# Side-chain replacements in a minibinder against an SGNH hydrolase-type esterase

The target was an SGNH hydrolase-type esterase domain-containing protein from Eubacteriales.

Target sequence: MDIEKIFKANMKREQSEKIAKYNVLNTFAQKGKILFTGSSLMEQFPINELLMTAGMKQIVYNRGVGGFTTDDMLKYMDTQIFDVEPSKIFINIGTNDISNPSVSFETALTHMLCNYTEILTQIQTRLPKTDVYLMAYYPVNETDKVPDGEWGKTLFVNRNNHNIPIANTEIQKLAKTFGFHYINVNAGLTDERGMLKKEYTVEGVHMYANAYQIILKNMKPYL

Starting minibinder: MPSEYYLRFARVAIDSLRRLAAEVRRRGSSFDDVRRDARRRAEILALMFGPGTLTYDEIMRQL

Structure prediction before any mutation:
């Protein structure tokens, strides 16, 4: 059995199903509300449960899709952004681009920033009154929670706590270029080594709700 | 980005688990550790790429 063929087919099906579900949800969405968009780290943000628990009344639509790169977002901009017609966007995209273990970090970063620039150009053109918040990438835990060393090397060869701040500096420059906001909501997520706290993460990248509670606390001034 | 960046994660997840399964068979030990590790890898891949991308059963069939 060719595991790579199985994985590719399953992933394509999963992503197509999510896009189809979002297209239906977008027909019901209220205009002028808040949008969370991006890849898995946005998709998995339990924003509506956390808002309800906190007694907050903001209306937030989440259109994150796991596994998406900036190339993928460019293909689905209508579904992930424009058809929602938001007044405010929080975007976290590009971590899958820089995770690619088959190219250098610099090559992946350059490609990602080119696509991110195009994404922001389209937003500025089509949603000129919308407030846009580019999110700093989260830190990772490179060591404590990986299943094995080979997986850890593959996962963190480019996406690591040395390179993430470099990428974040470039995202901050992009936000300034477009007159958009850059926000860093990572305060409280790291241990004394500067790594994502092990109790916050499944495998070093993806987070439990306890981490998202910290993130929401830090995001409140912008919501 | 190359559309296939994620395939290496699936390959690594399976190959390292195959090595564990082979060791367990050599020792004549319980397969419980292999099953637990397969469930965890299915969970991680589901978090990365979606819940149906590579299931526990699909992983176990590779072993």
């Amino acid at each position: 059995m060719d595991i790579e063929k199985i994985f590719k087919a399953n992933m394509k099906r999963e992503q197509s199903e999510k896009i189809a579900k979002y297209n239906v949800l977008n027909t019901f969405a209220q205009k002028g509300k808040i949008l969370f968009t991006g890849s898995s780290l946005m998709e998995q943000f339990p924003i509506n449960e956390l808002l309800m628990t906190a007694g907050m009344k903001q209306i937030v639509y989440n259109r994150g899709v796991g596994g998406f790169t900036t190339d993928d977002m460019l293909k689905y901009m209508d579904t992930q952004i424009f058809d929602v017609e938001p007044s405010k966007i929080f975007i976290n995209i590009g971590t899958n681009d820089i995770s690619n273990p088959s190219v250098s970090f610099e090559t992946a970063l350059t490609h990602m920033l080119c696509n991110y620039t195009e994404i922001l150009t389209q937003i500025q053109t089509r949603l000129p009154k919308t407030d846009v918040y580019l999110m700093a990438y989260y830190p990772v835990n490179e060591t404590d929670k990986v299943p094995d060393g080979e997986w850890g090397k593959t996962l963190f060869v480019n996406r690591n706590n040395h390179n993430i701040p470099i990428a974040n500096t470039e995202i901050q420059k992009l936000a300034k270029t477009f007159g958009f906001h850059y926000i860093n909501v990572n305060a409280g997520l790291t241990d004394e080594r500067g790594m994502l706290k092990k109790e916050y993460t499944v495998e070093g990248v993806h987070m439990y709700a306890n981490a998202y509670q910290i993130i929401l606390k830090n995001m409140k001034p912008y919501l | 980005m190359p559309s296939e960046y994620y395939l290496r994660f699936a390959r690594v997840a399976i190959d390292s688990l195959r090595r564990l399964a082979a060791e367990v068979r050599r020792r004549g030990s319980s397969f419980d550790d292999v099953r637990r590790d397969a469930r965890r890898r299915a969970e991680i891949l589901a978090l990365m790429f979606g819940p149906g991308t590579l299931t526990y059963d699909e992983i176990m069939r590779q072993l």

All structures and binding effects here were computed, so they are presumably reasonable guesses rather than measurements.

## I14A + L54Q

In the starting design, the first incumbent, Ile14 of helix 1 grazed target Ile3, while loop residue Leu54 lay against target Ile3 and Phe7. The variant was predicted to bind far worse. No reliable complex emerged, possibly because both replacements withdrew nonpolar surface from the same patch.

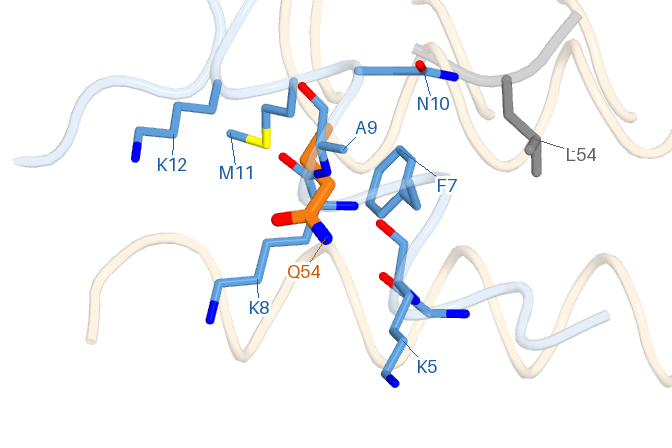
L54Q overlaid on the incumbent's pose near target Phe7 and Asn10, with the old side chain gray, the new one orange and target residues blue. Only one of the repeated predictions is pictured each time, with dashes for its possible hydrogen bonds; a bond that most other predictions lack is treated as absent in the text.

## Y5L + R19A

Binder Tyr5 hydrogen-bonded to the target's Gly67 backbone and touched its Thr69, Asn96 and Asn100; binder Arg19 formed a salt bridge with target Glu150. Predicted binding worsened. Leu5 settled against target Asn96, Ser99 and Pro101, and Ala19 made no lasting contact. Losing either polar interaction could have been responsible.

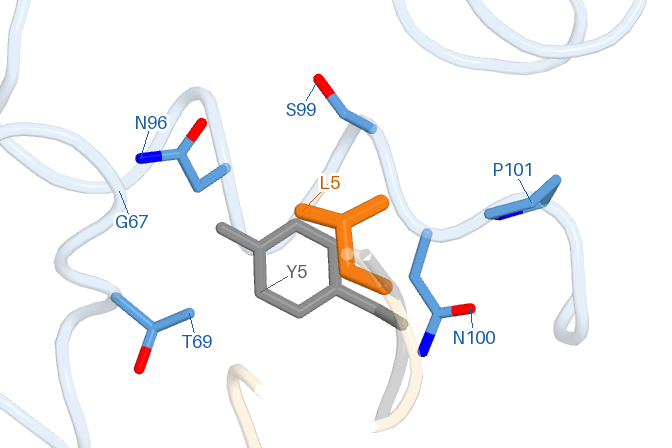
Y5L beside target Gly67, Asn96, Ser99 and Pro101.

## L47Q + M48S

In binder helix 2, Leu47 touched target Val202 and His206, and Met48 also met His206. Their backbones bonded to target Gln44 and Gly67, respectively. This pair was predicted to bind far worse and could not be placed reliably. The polar replacements probably covered this surface poorly.

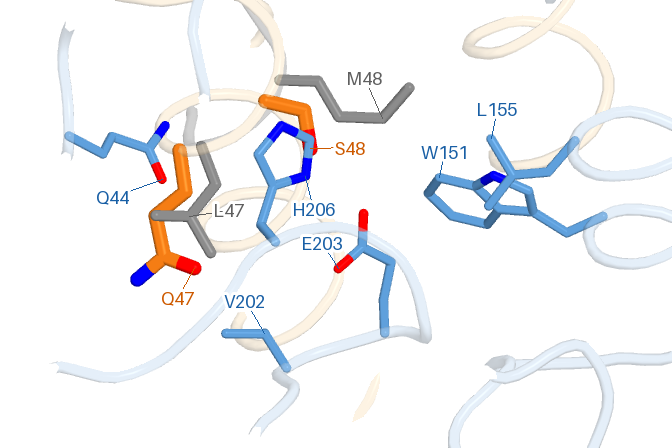
L47Q + M48S overlaid on the incumbent's pose near target Gln44, Val202 and His206.

## F9L + M48N

Binder Phe9 rested on target Thr154 and Leu155, while binder Met48 met target His206 and Gly67. Predicted binding was about the same, and the incumbent stayed. Leu9 added contact with target Trp151; Asn48 kept His206 and exchanged the Gly67 backbone bond for a hydrogen bond to target Glu203. Gains and losses may have cancelled.

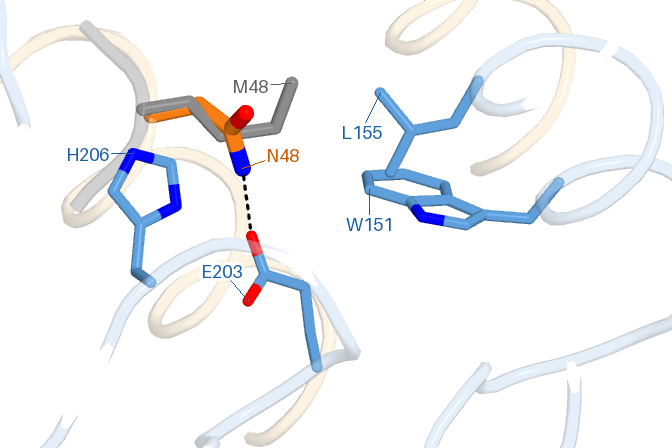
M48N among target Trp151, Leu155, Glu203 and His206.

## S16N + I44K

Binder Ser16 brushed target Asp148, whereas binder Ile44 nestled against target Pro147, Trp151 and Glu203. With both replaced, the design was predicted to bind far worse, and its position became uncertain. Burying lysine's charge against proline and tryptophan was a plausible cause, despite the nearby glutamate, although Asn16 could have contributed.

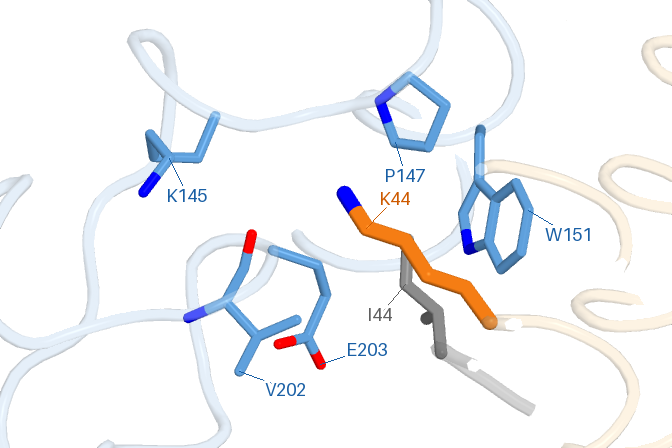
I44K overlaid on the incumbent's pose near target Pro147, Trp151 and Glu203.

## L7A + M48Y

Binder Leu7 touched target Glu4, and binder Met48 lay on target His206 with its backbone bonded to Gly67. The variant was predicted to bind better and became the incumbent.

Ala7 still touched Glu4. Tyr48 preserved methionine's contacts, reached target Leu155 and hydrogen-bonded to target Glu203. A ring tipped with a hydroxyl can pack and donate a hydrogen bond at once, which may have suited this mixed surface, though neither replacement was tested alone.

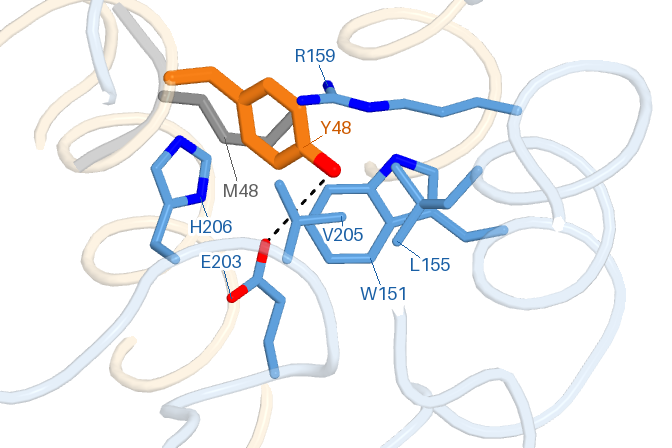
M48Y among target Leu155, Glu203 and His206.

## V12L + T53V

Binder Val12 contacted target Glu150 and Trp151. In the binder's loop, Thr53 touched target Phe7 and Met11 and bonded through its backbone to Asn10. Predicted binding improved, and both replacements were carried forward.

Leu12 spanned target Trp151 and Thr154, while Val53 kept threonine's interactions and also packed against Asn10. Leucine's longer reach, or a methyl in place of a hydroxyl beside nonpolar residues, could explain the gain.

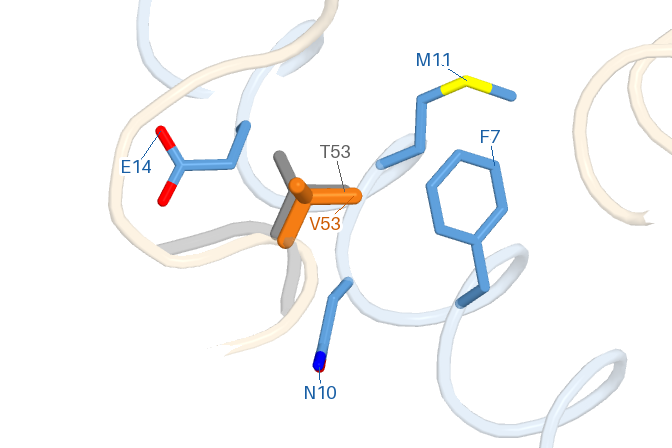
T53V beside target Phe7, Asn10 and Met11.

## L47K + V53M

Binder Leu47 covered target Val202 and His206, and binder Val53 sat against target Phe7, Asn10 and Met11. Far worse binding was predicted, with no dependable arrangement of the chains. As with the earlier glutamine, position 47 may have missed its hydrophobic side chain; crowding by Met53 was also possible.

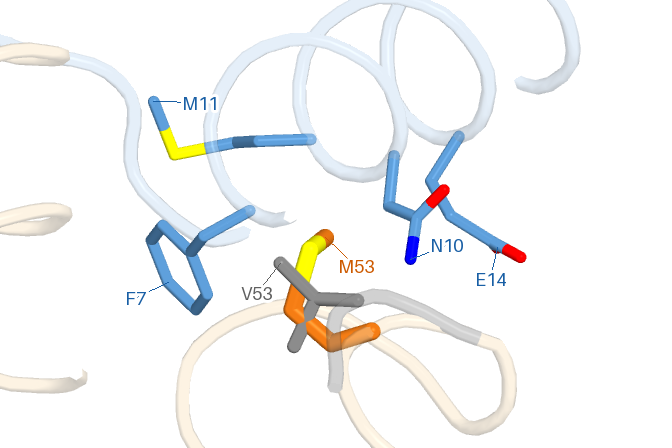
V53M near target Phe7, Asn10, Met11 and Glu14.

## L12S + Q62M

Binder Leu12 touched target Trp151 and Thr154, and Gln62 in binder helix 3 touched target Ile3. The variant was predicted to bind about as well and was not adopted. Ser12 moved to target Glu150, and Met62 met target Met1 and Ile6. New packing there may have offset reduced coverage of Trp151.

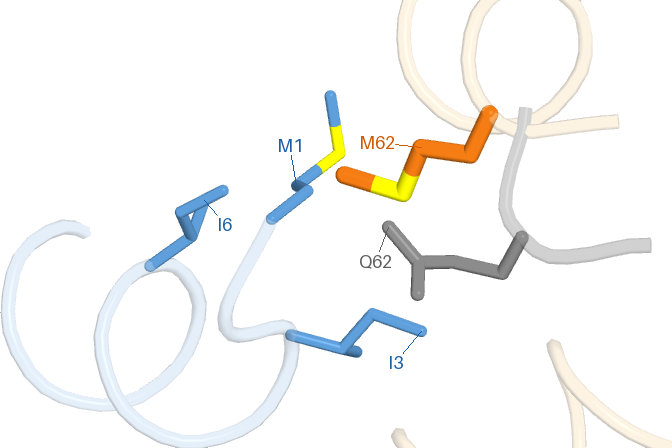
Q62M beside target Met1, Ile3 and Ile6.

## Y48S + V53Q

Binder Tyr48 engaged target Gly67, Glu203 and His206, while binder Val53 lay on target Phe7, Asn10 and Met11. Together the replacements were predicted to bind far worse.

Ser48 still bonded to Glu203, and Gln53 added a hydrogen bond to target Glu14. However, the Gly67 backbone bond vanished, and binder Leu45, Leu47 and Phe49 lost packing against target Trp151, His206 and Gly67, respectively. New hydrogen bonds apparently could not compensate for a less snug helix 2.

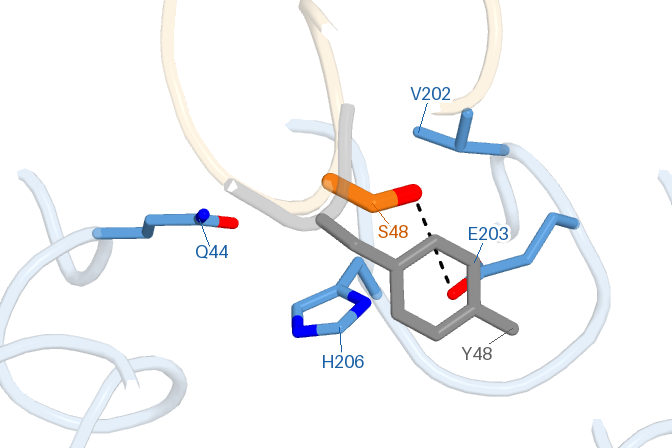
Y48S near target Gln44, Glu203 and His206, with the incumbent overlaid on the variant's pose.

## I14Y + E58L

Binder Ile14 rested on target Ile3, and binder Glu58 only skimmed target Ile6. The prediction was for worse binding. Tyr14 still met Ile3, and Leu58 lightly touched target Ile6 and Asn10, so the contacts offered no clear explanation.

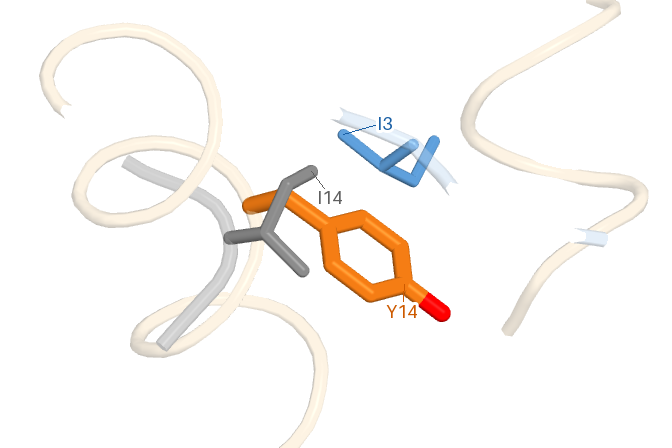
I14Y beside target Ile3.

## R8Y + A10D

Binder Arg8 hydrogen-bonded to target Ser102, and binder Ala10 faced the ring of target Phe7. This variant was predicted to bind far worse and had no trustworthy bound structure. Pressing a carboxylate against a nonpolar ring would probably be costly, although removing the arginine may also have mattered.

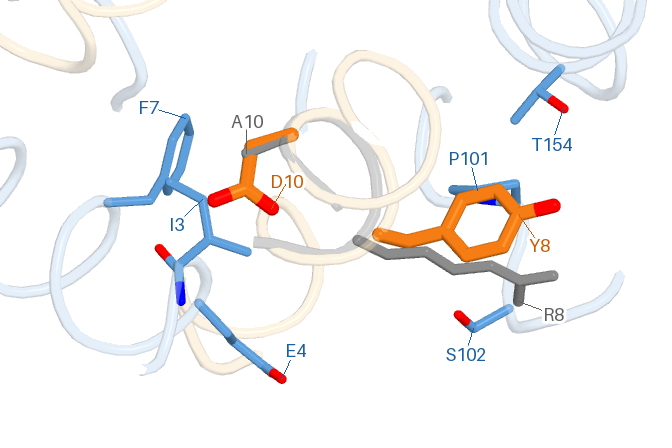
R8Y + A10D near target Phe7, Pro101 and Ser102.

## Y6F + Y48S

Binder Tyr6 touched target Phe7, Met11, Thr69 and Asn96; binder Tyr48 engaged target Gly67, Glu203 and His206. Replacing both tyrosines worsened predicted binding. Phe6 retained most of its neighbours, trading Thr69 for Gly67, but Ser48 kept only the backbone bond to Gly67. The losses at position 48 seemed the likelier cause.

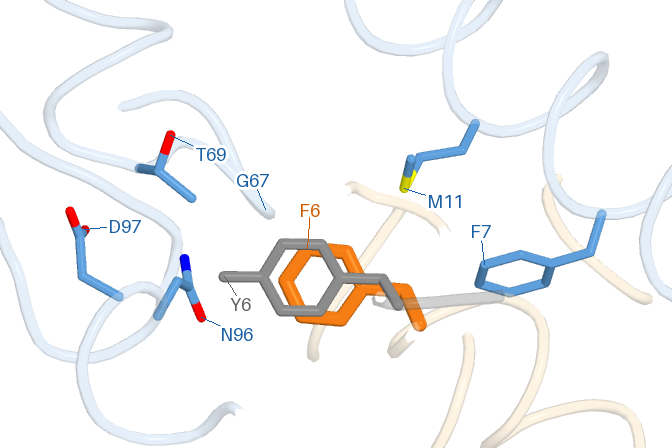
Y6F among target Phe7, Met11, Gly67 and Asn96.

## L12V + Y48K

Binder Leu12 lay across target Trp151 and Thr154, while the side chain of binder Tyr48 met target Glu203 and His206. The variant was predicted to bind worse. Val12 retained only Trp151. Lys48 hydrogen-bonded to target Asn96 instead of Glu203 and approached target Arg159, so repulsion between positive charges may have compounded the lost packing.

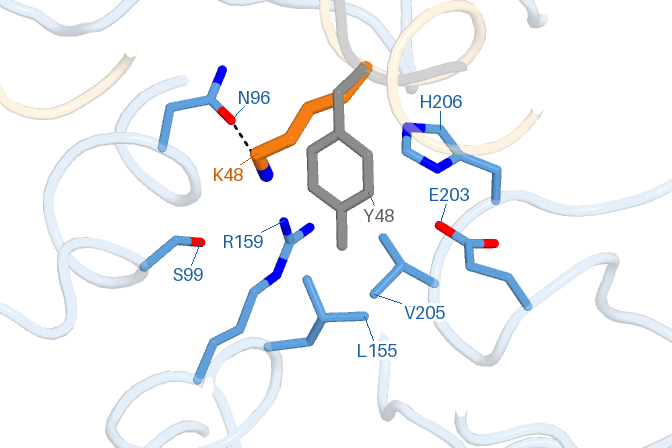
Y48K among target Asn96, Arg159, Glu203 and His206.

## S16D

Ser16, in binder helix 1, had no persistent contact with the target. With aspartate there, the design was predicted to bind better and became the incumbent.

Asp16 packed against target Gly149 and Glu150 and hydrogen-bonded to the backbone of Glu150 and Trp151. Binder Arg41 also gained a bond to the target's Asp148 backbone. Here the gain belonged to a single replacement, probably because a carboxylate readily accepts hydrogen bonds from backbone NH groups, even amid acidic side chains.

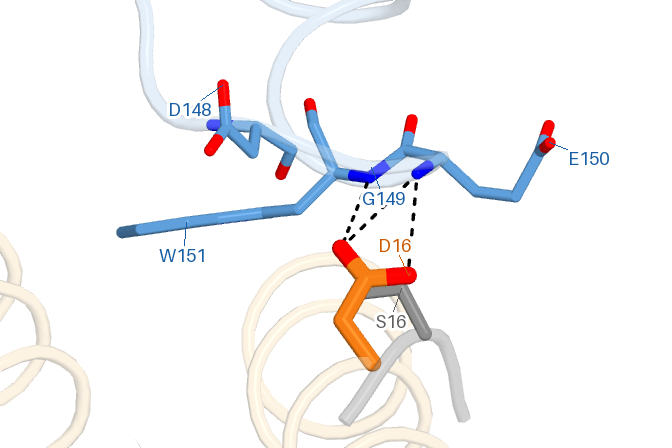
S16D beside target Gly149, Glu150 and Trp151.

## Y5N + R40D

Binder Tyr5 lay along target Ser99, Asn100 and Pro101, and binder Arg40 bonded to the backbone of target Lys145 and Val202. Predicted binding was essentially unchanged, leaving the incumbent in place. Asn5 merely grazed Asn100, and Asp40 found no steady partner. The old contacts may have been dispensable, or offset by new hydrogen bonds from binder Met1 and Ser3.

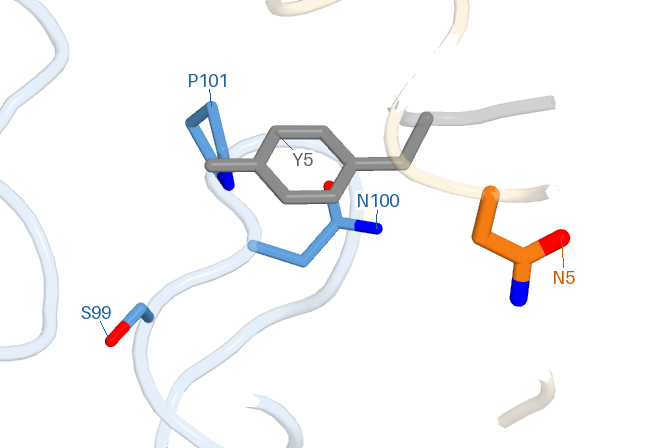
Y5N beside target Ser99, Asn100 and Pro101.

## Y6F + D16A

Binder Tyr6 touched target Phe7 and Met11 and bonded to the Gly67 backbone, while binder Asp16 held the backbone of target Glu150 and Trp151. Worse binding was predicted. Phe6 kept its packing and reached target Asn96 but lost the hydrogen bond, and Ala16 fell out of contact. Removing aspartate probably undid its earlier benefit, with a possible further cost from the missing hydroxyl.

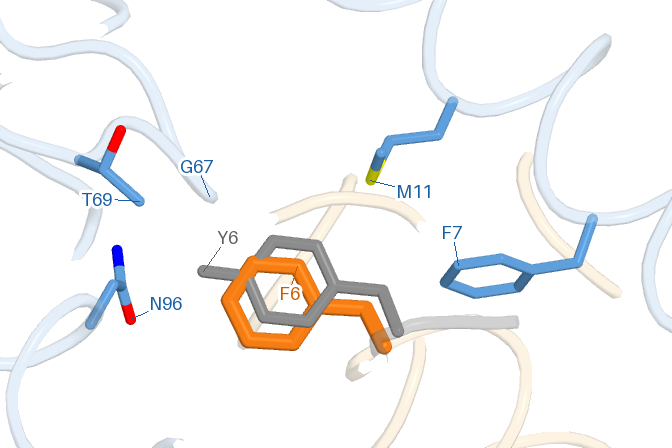
Y6F near target Phe7, Met11, Gly67 and Asn96.

## F49H + V53F

Binder Phe49 and Val53 shared target Phe7 and Met11, with the former also touching Gly67 and the latter Asn10. The pair of replacements was predicted to bind far worse. Phe53 kept valine's contacts, but His49 retained only Met11, and binder Tyr6 lost Phe7. A more polar ring at 49, extra bulk at 53, or both may have disrupted this hydrophobic cluster.

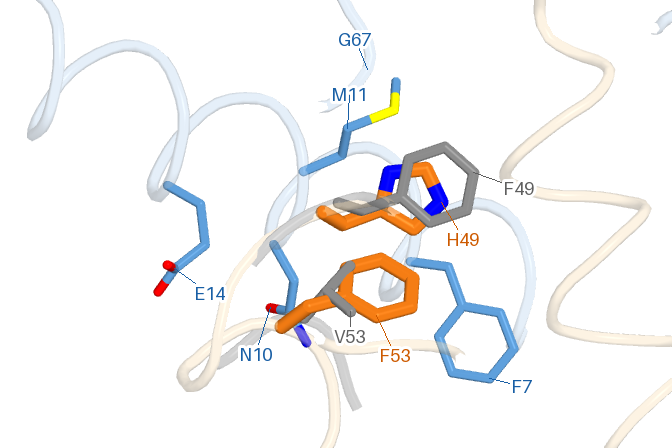
F49H + V53F among target Phe7, Asn10, Met11 and Gly67.

## L7A + V12L + S16D + M48Y + T53V

The best design carried these replacements. It was predicted to bind far better than the starting design, and its interface was modelled with confidence.

Final minibinder: MPSEYYARFARLAIDDLRRLAAEVRRRGSSFDDVRRDARRRAEILALYFGPGVLTYDEIMRQL

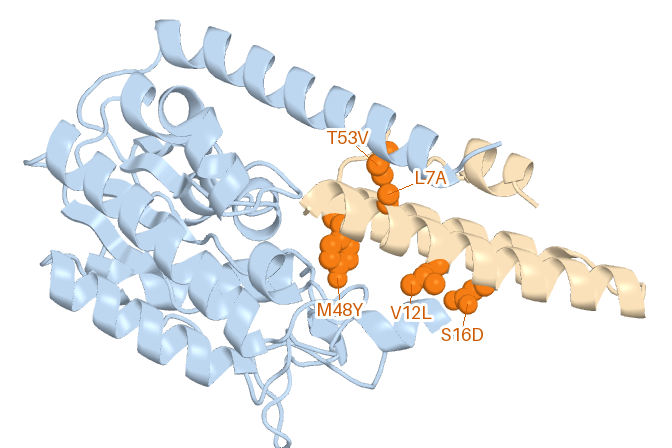
The whole final complex, with the target pale blue, the binder pale orange and the side chains that differ from the start as orange spheres.

## What the target wanted from a binder

The predictions favored nonpolar cover for target Ile3, Phe7 and Met11, supplied by aromatic binder residues at 6 and 49, a small Ala10, and aliphatic Ile14, Val53 and Leu54. They likewise favored hydrophobic binder residues around target Trp151, Val202 and His206, notably Ile44 and Leu47.

Among polar contacts, the best-supported preference was for binder Asp16 against the backbone of target Glu150 and Trp151. Tyrosine was favored at binder position 48, where it both packed against target His206 and bonded to Glu203. Binder positions 9, 12, 40 and 62 appeared more tolerant.

The predictions argued against charged or polar replacements at binder positions 10, 44, 47, 49 and 54, side chains larger than valine at 53, and serine or lysine at 48. Each of these was tried alongside another replacement, so the individual cautions remain inferences.